The target was DUF2344 domain-containing protein, or possibly one domain of it.

Target sequence: MKRLRFQFSRGEKLKFLSHLDMMRLWPRLFRRAGIDLAYSEGFNAHPRLAVAAPLAVGWTGQAELMEVWLDSPLPADSILACLARKLPEDLTLGQGMFVNDEESSLQSQVRFAEYRVSLPLNRPSPEIEKSIIDLLGMSTLDWSHRRDDETKHYDLRSQIENISIENAGEETVSMVMLLKNDPSGSGRPEQVSLALGFKEHPLKIHRTRLVLA

Starting antibody Fv, numbered sequentially along each chain: VH: EVQLQESGPSLVKPSQTLSLTCSVTGDSSTNRVWSWIRKFPGNKLEYMGYIVNNGLTFYHPSLKSRISITRDTSKNQYYLQLNSVTTEDTATYYCARNNDDYWGQGTSVTVSS VL: DIVLTQSPATLSVTPGDSVSLSCRASQSINNFLHWYQQKSHESPRLLIKYASESLSGIPSRFSGSGSGTDFTLSINSVETEDFGMYFCQQDLGDGLTFGGGTKLEIK

Co-folded model of the target and the binder:
Amino acid sequence: MKRLRFQFSRGEKLKFLSHLDMMRLWPRLFRRAGIDLAYSEGFNAHPRLAVAAPLAVGWTGQAELMEVWLDSPLPADSILACLARKLPEDLTLGQGMFVNDEESSLQSQVRFAEYRVSLPLNRPSPEIEKSIIDLLGMSTLDWSHRRDDETKHYDLRSQIENISIENAGEETVSMVMLLKNDPSGSGRPEQVSLALGFKEHPLKIHRTRLVLA
Amino acid sequence: EVQLQESGPSLVKPSQTLSLTCSVTGDSSTNRVWSWIRKFPGNKLEYMGYIVNNGLTFYHPSLKSRISITRDTSKNQYYLQLNSVTTEDTATYYCARNNDDYWGQGTSVTVSS
Amino acid sequence: DIVLTQSPATLSVTPGDSVSLSCRASQSINNFLHWYQQKSHESPRLLIKYASESLSGIPSRFSGSGSGTDFTLSINSVETEDFGMYFCQQDLGDGLTFGGGTKLEIK
């Protein structure tokens, strides 16, 4: 039995699949590629899969990470090449390798996530840049937002590593946000955009990188 | 509209390397598998191998020691190299997009001295 | 290696006849089998994917059936443009292979 870690990307045509939808899709794709996944122990056995950080519904990602446990005599690159033939449009593979089964869980290794966020250009770019400078200059930012009929309270500033403007067009601005993503908490791009003075939900949220320990 | 076109020599001497180019127009997708297939005299088809847009390759085991498939994404071109050819490599060579049914017209290659 | 055996090697028919072409796999390939047509001086053309899935632009007289090791391509009422070579192809796992082909020719 081998533990395969690999990158994948999820594009616009698949952005509305839930995490559960993706966990149902992957075993089907591996079976269509002729690769036997290992199953968990017990009565309710399920394929052994681990995702570094689930993508929210409506988000896209280009450097997502997951692991599968499988039985195959093939090298990692050959497994991934076989899998690549079976992927739907807008689901693509990056690099992969076998990892030691005794490594900690993939989820526990994540530390930061980088996002490209597209927002309506609601102010001149210098004013947006000032908002970024002001936010990054804070030591704390008491924050709350409603989630699942509960109000969550936390320090939003502590979840932000960096924010920068990537590009400003006539009607939109593109920002790069490097946010904490670890067991103690995870920064949410749409909450950071609110803190920067954007009233509307981002037009696009695209995860570009996951940073491991 | 996706179009594929093979190009390269029509005659190659034994022991040399066969080099073919597949030029692609009308496709900008990142999730594609680009294949090389050949048809021998006698109407037998052989799947030689493929390359994924991310650079992953698969080669048929019988060719693995002498085949190479590469790409230049900036030119939308895919390349086949087959080393140490013999007269048994005489065939019509096709490039194809494996996920959809798009094929080049094929290029005839004869290996003879 | 998964070997695909097509039979018959040649099938001579009159336009209007209905025919069946056979493809047998050396091991189970579930439904990971595709059918191609190749006419003289043309590139192969995909007719049926995943044993039985129809494709847009392919005449309804073509249909596929089977699973596991035994697969059939059926042509209901052969037309003059149908003469040529027919190949099955499997894509299960790392063994991409074609069958030897069936030549459909006018009687």
């Amino acid at each position: 039995m081998k533990r395969l870690r690999f990158q994948f990307s999820r594009g616009e045509k698949l952005k509305f699949l839930s995490h559960l939808d993706m966990m149902r899709l992957w075993p089907r794709l591996f079976r269509r590629a002729g690769i036997d996944l290992a199953y968990s122990e017990g009565f309710n056995a399920h394929p052994r899969l681990a995702v570094a950080a689930p993508l929210a519904v409506g988000w896209t990602g280009q450097a997502e990470l997951m692991e599968v446990w499988l039985d195959s005599p093939l090298p990692a690159d050959s497994i991934l090449a076989c899998l690549a033939r079976k992927l739907p449009e807008d689901l693509t593979l990056g690099q992969g390798m076998f990892v030691n089964d005794e490594e900690s869980s993939l989820q526990s290794q994540v530390r930061f996530a980088e996002y490209r966020v597209s927002l309506p250009l609601n102010r001149p770019s210098p004013e947006i840049e000032k908002s970024i400078i002001d936010l990054l200059g804070m030591s704390t930012l008491d924050w709350s937002h409603r989630r699942d009929d509960e109000t969550k309270h936390y320090d939003l500033r502590s979840q932000i590593e960096n924010i920068s403007i990537e590009n400003a067009g006539e009607e939109t601005v593109s920002m790069v946000m490097l946010l904490k993503n670890d067991p103690s908490g995870s920064g949410r791009p749409e909450q950071v955009s609110l803190a920067l003075g954007f009233k509307e939900h981002p037009l696009k949220i695209h995860r570009t990188r996951l940073v491991l320990a | 509209e996706v179009q594929l076109q093979e190009s390269g020599p029509s005659l190659v001497k034994p022991s040399q390397t066969l080099s073919l180019t597949c030029s692609v127009t009308g496709d900008s997708s990142t999730n594609r598998v680009w294949s090389w297939i050949r048809k021998f005299p006698g109407n037998k088809l052989e799947y030689m191998g493929y390359i994924v847009n991310n650079g992953l390759t698969f080669y048929h085991p019988s060719l693995k020691s002498r085949i190479s498939i590469t790409r230049d994404t900036s030119k939308n071109q895919y390349y086949l190299q087959l080393n140490s050819v013999t007269t048994e490599d005489t065939a019509t060579y096709y490039c194809a997009r494996n996920n959809d049914d798009y094929w080049g017209q094929g290029t005839s290659v004869t290996v003879s001295s | 290696d998964i070997v695909l055996t097509q039979s018959p090697a040649t099938l001579s028919v009159t336009p209007g006849d209905s025919v069946s072409l056979s493809c047998r796999a050396s091991q189970s390939i579930n439904n990971f089998l595709h059918w191609y047509q190749q006419k003289s001086h043309e590139s192969p053309r995909l007719l049926i994917k995943y044993a039985s899935e129809s494709l847009s632009g392919i005449p309804s007289r073509f249909s596929g059936s089977g699973s596991g090791t035994d697969f059939t391509l059926s042509i209901n009422s052969v037309e003059t443009e149908d003469f040529g070579m027919y190949f099955c192809q499997q894509d299960l796992g790392d063994g991409l292979t074609f069958g030897g082909g069936t030549k459909l020719e006018i009687k």

All structures and effects on binding described here were computed predictions, not measurements.

The first variant combined H:T30N and H:N31M in the first heavy-chain loop (H: and L: mark the binder's heavy and light chains; residues without a prefix are the target's). H:Thr30 only grazed Thr92, while H:Asn31 lay against it and hydrogen-bonded to the backbone of Pro88 and Leu91. I'd call this pair a heavy loser for predicted binding. No reliable pose emerged. Methionine lacks the amide that pairs with exposed backbone, which made H:N31M the likelier cause, although the swaps were not separated.

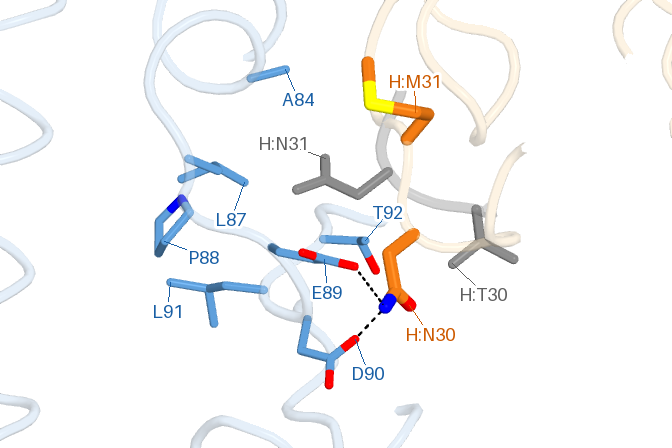
H:N31M and H:T30N near target Pro88, Leu91 and Thr92, with old side chains gray, new ones orange and target residues blue. Here and below, any dashes link polar atoms that lie close in one sampled model; the description keeps to bonds found in a majority of the models.

The swap L:L96K changed a leucine in the third light-chain loop that rested against Arg85. In this variant, predicted recognition of the target was far poorer. Its placement was too uncertain to assign contacts. Leucine offered a nonpolar surface to the arginine, whereas lysine probably set one positive charge against another.

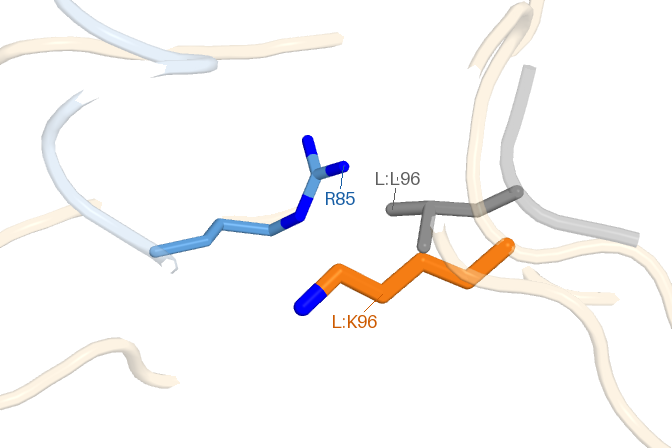
L:L96K beside target Arg85, with the variant laid onto the earlier design's pose.

In the first light-chain loop, L:F32L replaced an aromatic ring that lay against Arg32. With this swap, the binder was expected to bind more tightly, and it became the best design so far. Leucine kept that contact, while L:Asp91 traded a backbone hydrogen bond to Arg85 for a salt bridge. The smaller side chain may have let the neighboring charges settle closer together.

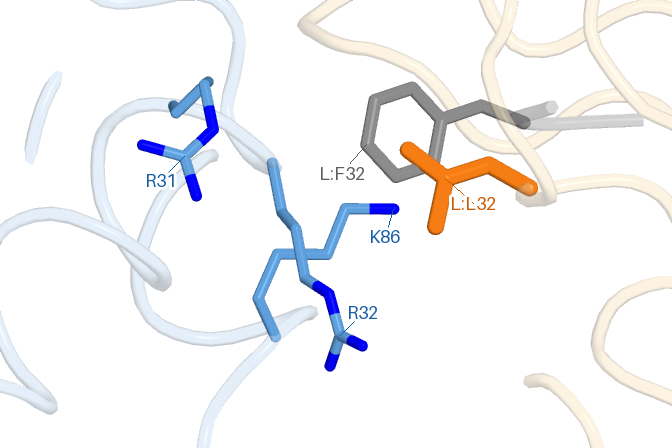
L:F32L with target Arg31, Arg32 and Lys86.

Next, L:G93F added a side chain where L:Gly93 made a backbone-to-backbone hydrogen bond with Arg32. I'd call it a loser for modelled binding. The ring reached Gly34, Ile35, Leu74 and Cys82, but the backbone bond disappeared. Glycine probably allowed a close approach or a loop shape worth more than the added nonpolar contact.

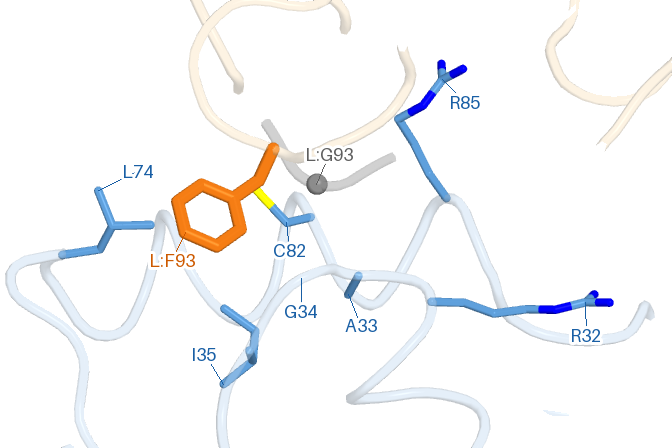
L:G93F among target Arg32, Gly34, Ile35, Leu74 and Cys82.

Another variant paired L:G93R with L:D94Y, changing the same glycine and an aspartate that brushed Ala33, Leu74 and Cys82. Here, computed recognition of the target was poorer. L:Arg93 touched Gly34 and hydrogen-bonded to its backbone, L:Tyr94 lay against Leu74 and Cys82, and H:Tyr47 met Arg85. The backbone bond to Arg32 was again missing, consistent with a need for glycine, though the tyrosine could have shared the blame.

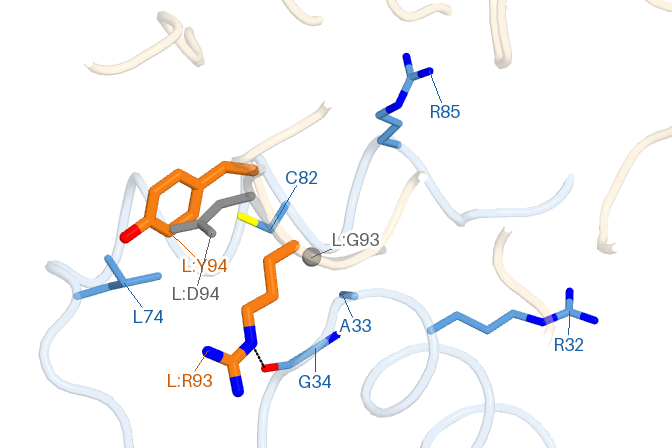
L:G93R and L:D94Y near target Arg32, Gly34, Leu74 and Cys82.

In the second heavy-chain loop, H:N54F came with H:T57V. H:Asn54 hydrogen-bonded to the backbone of Leu93, in a target strand, and H:Thr57 just reached Ala81. With both swaps, the binder was expected to bind less tightly. Phenylalanine covered Leu93 and Gly94 without the hydrogen bond, valine found no steady partner, and H:Asn31 lost its bond to Pro88. Either lost polar group might have mattered.

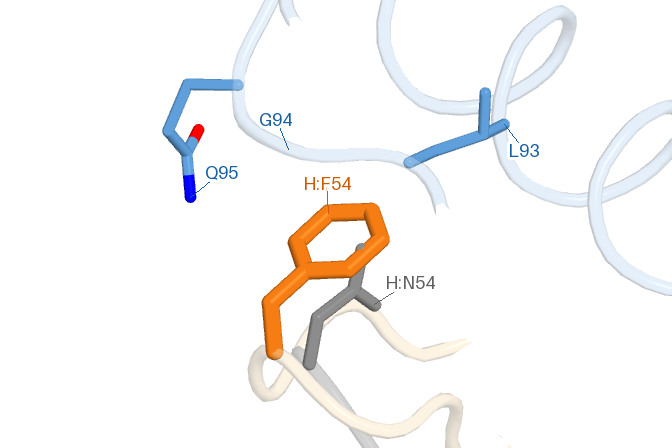
H:N54F beside target Leu93, Gly94 and Gln95.

The swaps H:F58I and L:N31D were then made together. H:Phe58 made only glancing contact with Ala81, and L:Asn31 had no steady target contact. I'd call this pair a winner for predicted binding, and both swaps entered the best design so far. H:Ile58 fitted against Ser78 and Ala81, while L:Asp31 formed salt bridges with Arg31 and Arg32. A branched side chain plausibly suited the small helix residues, and an acid the adjacent arginines, but the credit could not be divided.

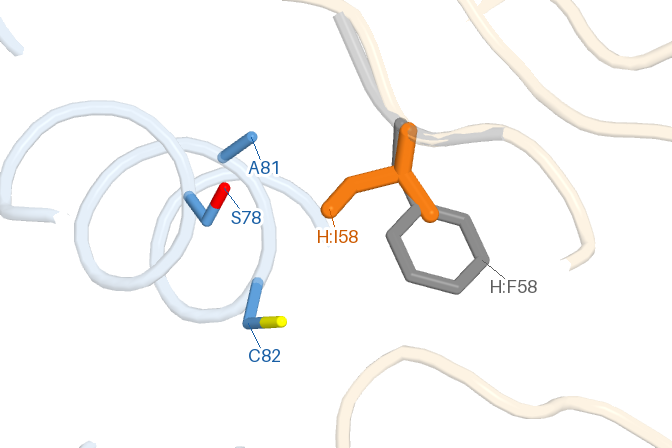
H:F58I against target Ser78, Ala81 and Cys82.

On that background, H:N54V alone replaced the asparagine bonded to the Leu93 backbone. In this variant, predicted recognition was poorer. Valine scarcely reached Leu93, and the links from H:Asn31 to Pro88 and from L:Asp31 to Arg31 also vanished. Together with the phenylalanine result, this suggested that the strand needed a hydrogen-bonding partner more than a nonpolar cover.

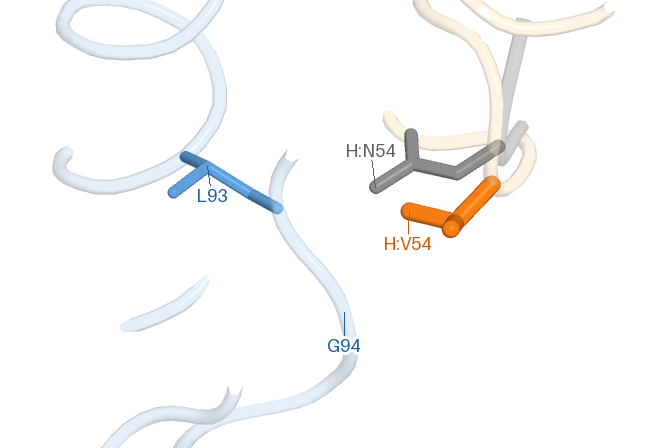
H:N54V near target Leu93 and Gly94.

The swap H:T57A shortened the threonine that grazed Ala81. With it, the binder was expected to bind less tightly. Alanine made no steady contact, H:Asn54 shifted its bond from Leu93 to Gly94, H:Leu56 left Leu80, and H:Tyr50 replaced H:Tyr47 as a hydrogen-bond partner of Arg85. Threonine may therefore have helped hold the loop in shape, a role that valine might also have filled poorly.

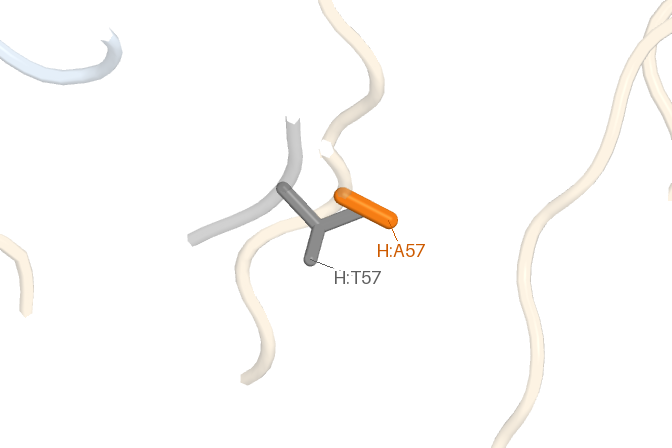
H:T57A, with no target residue close enough to be drawn.

Next came H:L56R with L:D94L. H:Leu56 sat against Asp77, Leu80 and Ala81, whereas L:Asp94 only skimmed Leu74 and Cys82. I'd call the combination a loser for computed binding. Arginine gained a salt bridge to Asp77 and a hydrogen bond to Ser78, and L:Leu94 touched Ser78 and Cys82. However, H:Arg56 made no contact with Leu80 or Ala81, and H:Tyr50 also let go of Ala81. The new polar links perhaps failed to repay the lost fit along the helix, though neither swap was tested alone.

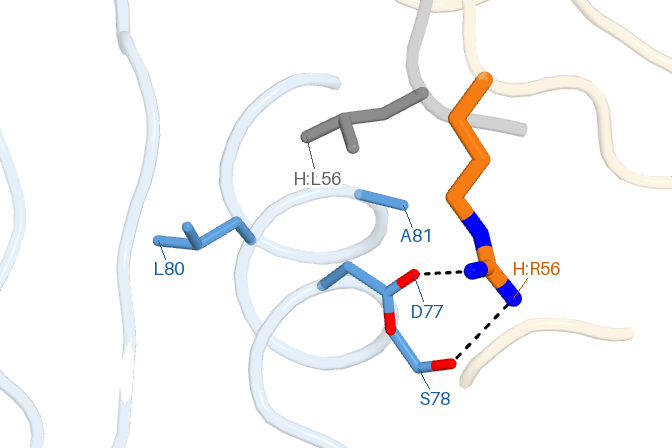
H:L56R with target Asp77, Ser78, Leu80 and Ala81.

A further variant joined H:D100A to L:G93Q. H:Asp100, in the third heavy-chain loop, had no steady target contact, and the backbone of L:Gly93 was by then bonded to that of Ala33. In this variant, modelled recognition was far poorer. L:Gln93 bonded to Gly34 and Arg85 instead, H:Ala100 still had no steady partner, and the links from H:Asn54 to Leu93 and from L:Asp31 to Arg31 were lost. Replacing glycine again looked costly, but the contacts did not explain the size of the drop; the aspartate may have supported its own loop.

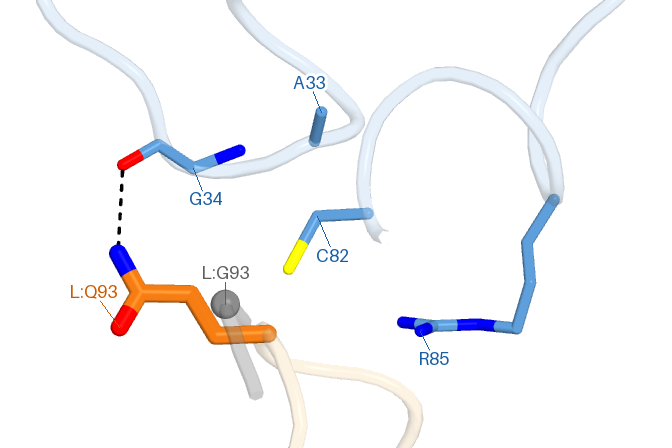
L:G93Q near target Ala33, Gly34, Cys82 and Arg85.

The swap H:I58V trimmed one carbon from the isoleucine touching Ser78 and Ala81. With it, the binder was expected to bind less tightly. Valine kept Ala81 but no longer reached Ser78, so the extra length of isoleucine appeared useful.

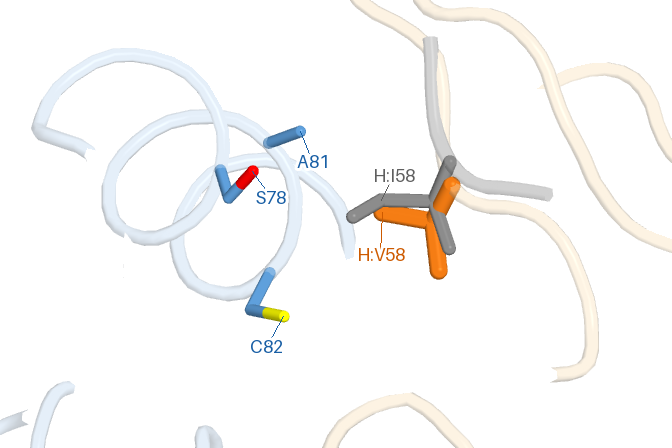
H:I58V beside target Ser78, Ala81 and Cys82.

The swap H:T30K returned to the threonine that lightly touched Thr92. I'd call it neutral for predicted binding, and it was not carried forward. Lysine only brushed Asp90 and Thr92, forming no salt bridge. This tolerance suggested a peripheral position and strengthened, without proving, the case against H:N31M in the first variant.

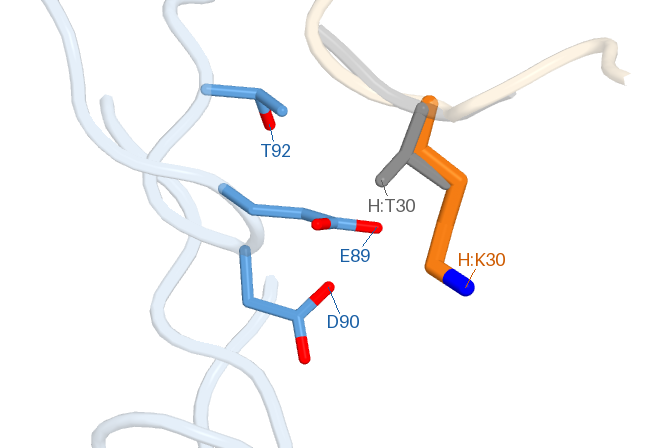
H:T30K near target Glu89, Asp90 and Thr92.

The swap L:L32N changed the previously introduced leucine that lay against Arg32. In this variant, predicted recognition was better, and it became the best design so far. Asparagine kept the contact and added hydrogen bonds to the Arg32 backbone and to Lys86. L:Asp91 also engaged Arg85 and Lys86 more fully, although L:Asp31 lost its bridge to Arg31. Like leucine, asparagine was less bulky than the original ring, and its amide probably suited these polar surroundings better.

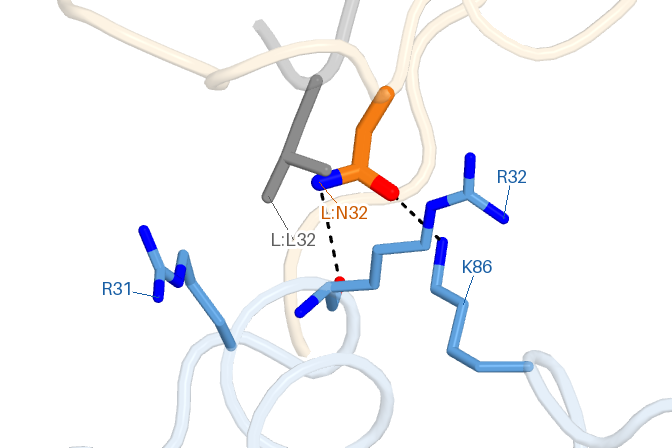
L:L32N with target Arg31, Arg32 and Lys86.

The best design overall carried H:F58I, L:N31D and L:F32N, the latter reached by way of leucine. It was predicted to bind far better than the starting design, with a confidently modelled interface.

Final sequences: VH: EVQLQESGPSLVKPSQTLSLTCSVTGDSSTNRVWSWIRKFPGNKLEYMGYIVNNGLTIYHPSLKSRISITRDTSKNQYYLQLNSVTTEDTATYYCARNNDDYWGQGTSVTVSS VL: DIVLTQSPATLSVTPGDSVSLSCRASQSINDNLHWYQQKSHESPRLLIKYASESLSGIPSRFSGSGSGTDFTLSINSVETEDFGMYFCQQDLGDGLTFGGGTKLEIK

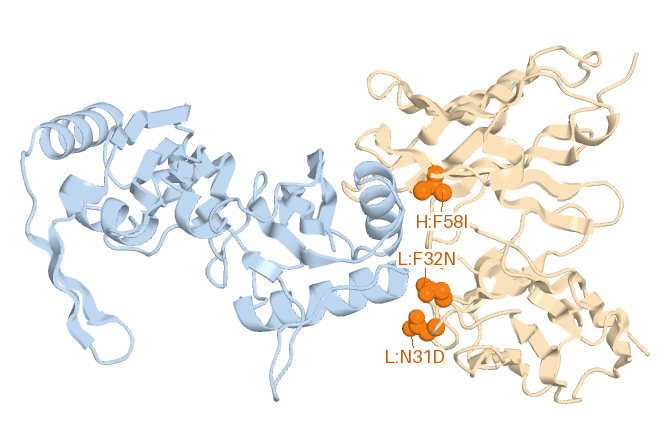
The whole final complex, with the target pale blue, the binder pale orange and side chains that differ from the start as orange spheres.

The predictions favored acidic and small polar side chains facing the target's basic residues. Arg32 met L:Asp31, L:Glu53, L:Asn32 and L:Tyr50, while L:Asp91 bridged Arg85 and Lys86. Arg85 was a hub, hydrogen-bonded by H:Tyr47 and H:Asn98 and flanked by H:Val33, H:Tyr50 and L:Leu96. Along the helix from Asp77 to Ala84, the favored partners were aliphatic: H:Val52, H:Leu56 and H:Ile58. Exposed backbone around Pro88 and Leu93 suited the amides of H:Asn31 and H:Asn54, with H:Arg32 pairing with nearby Glu89. The predictions also favored keeping L:Gly93 for its close backbone contact and H:Thr57 for its likely support of the loop. They argued against a positive charge at L:96, nonpolar replacements for the backbone-binding asparagines, shortening H:Ile58, and adding bulk for new contacts at the expense of existing ones.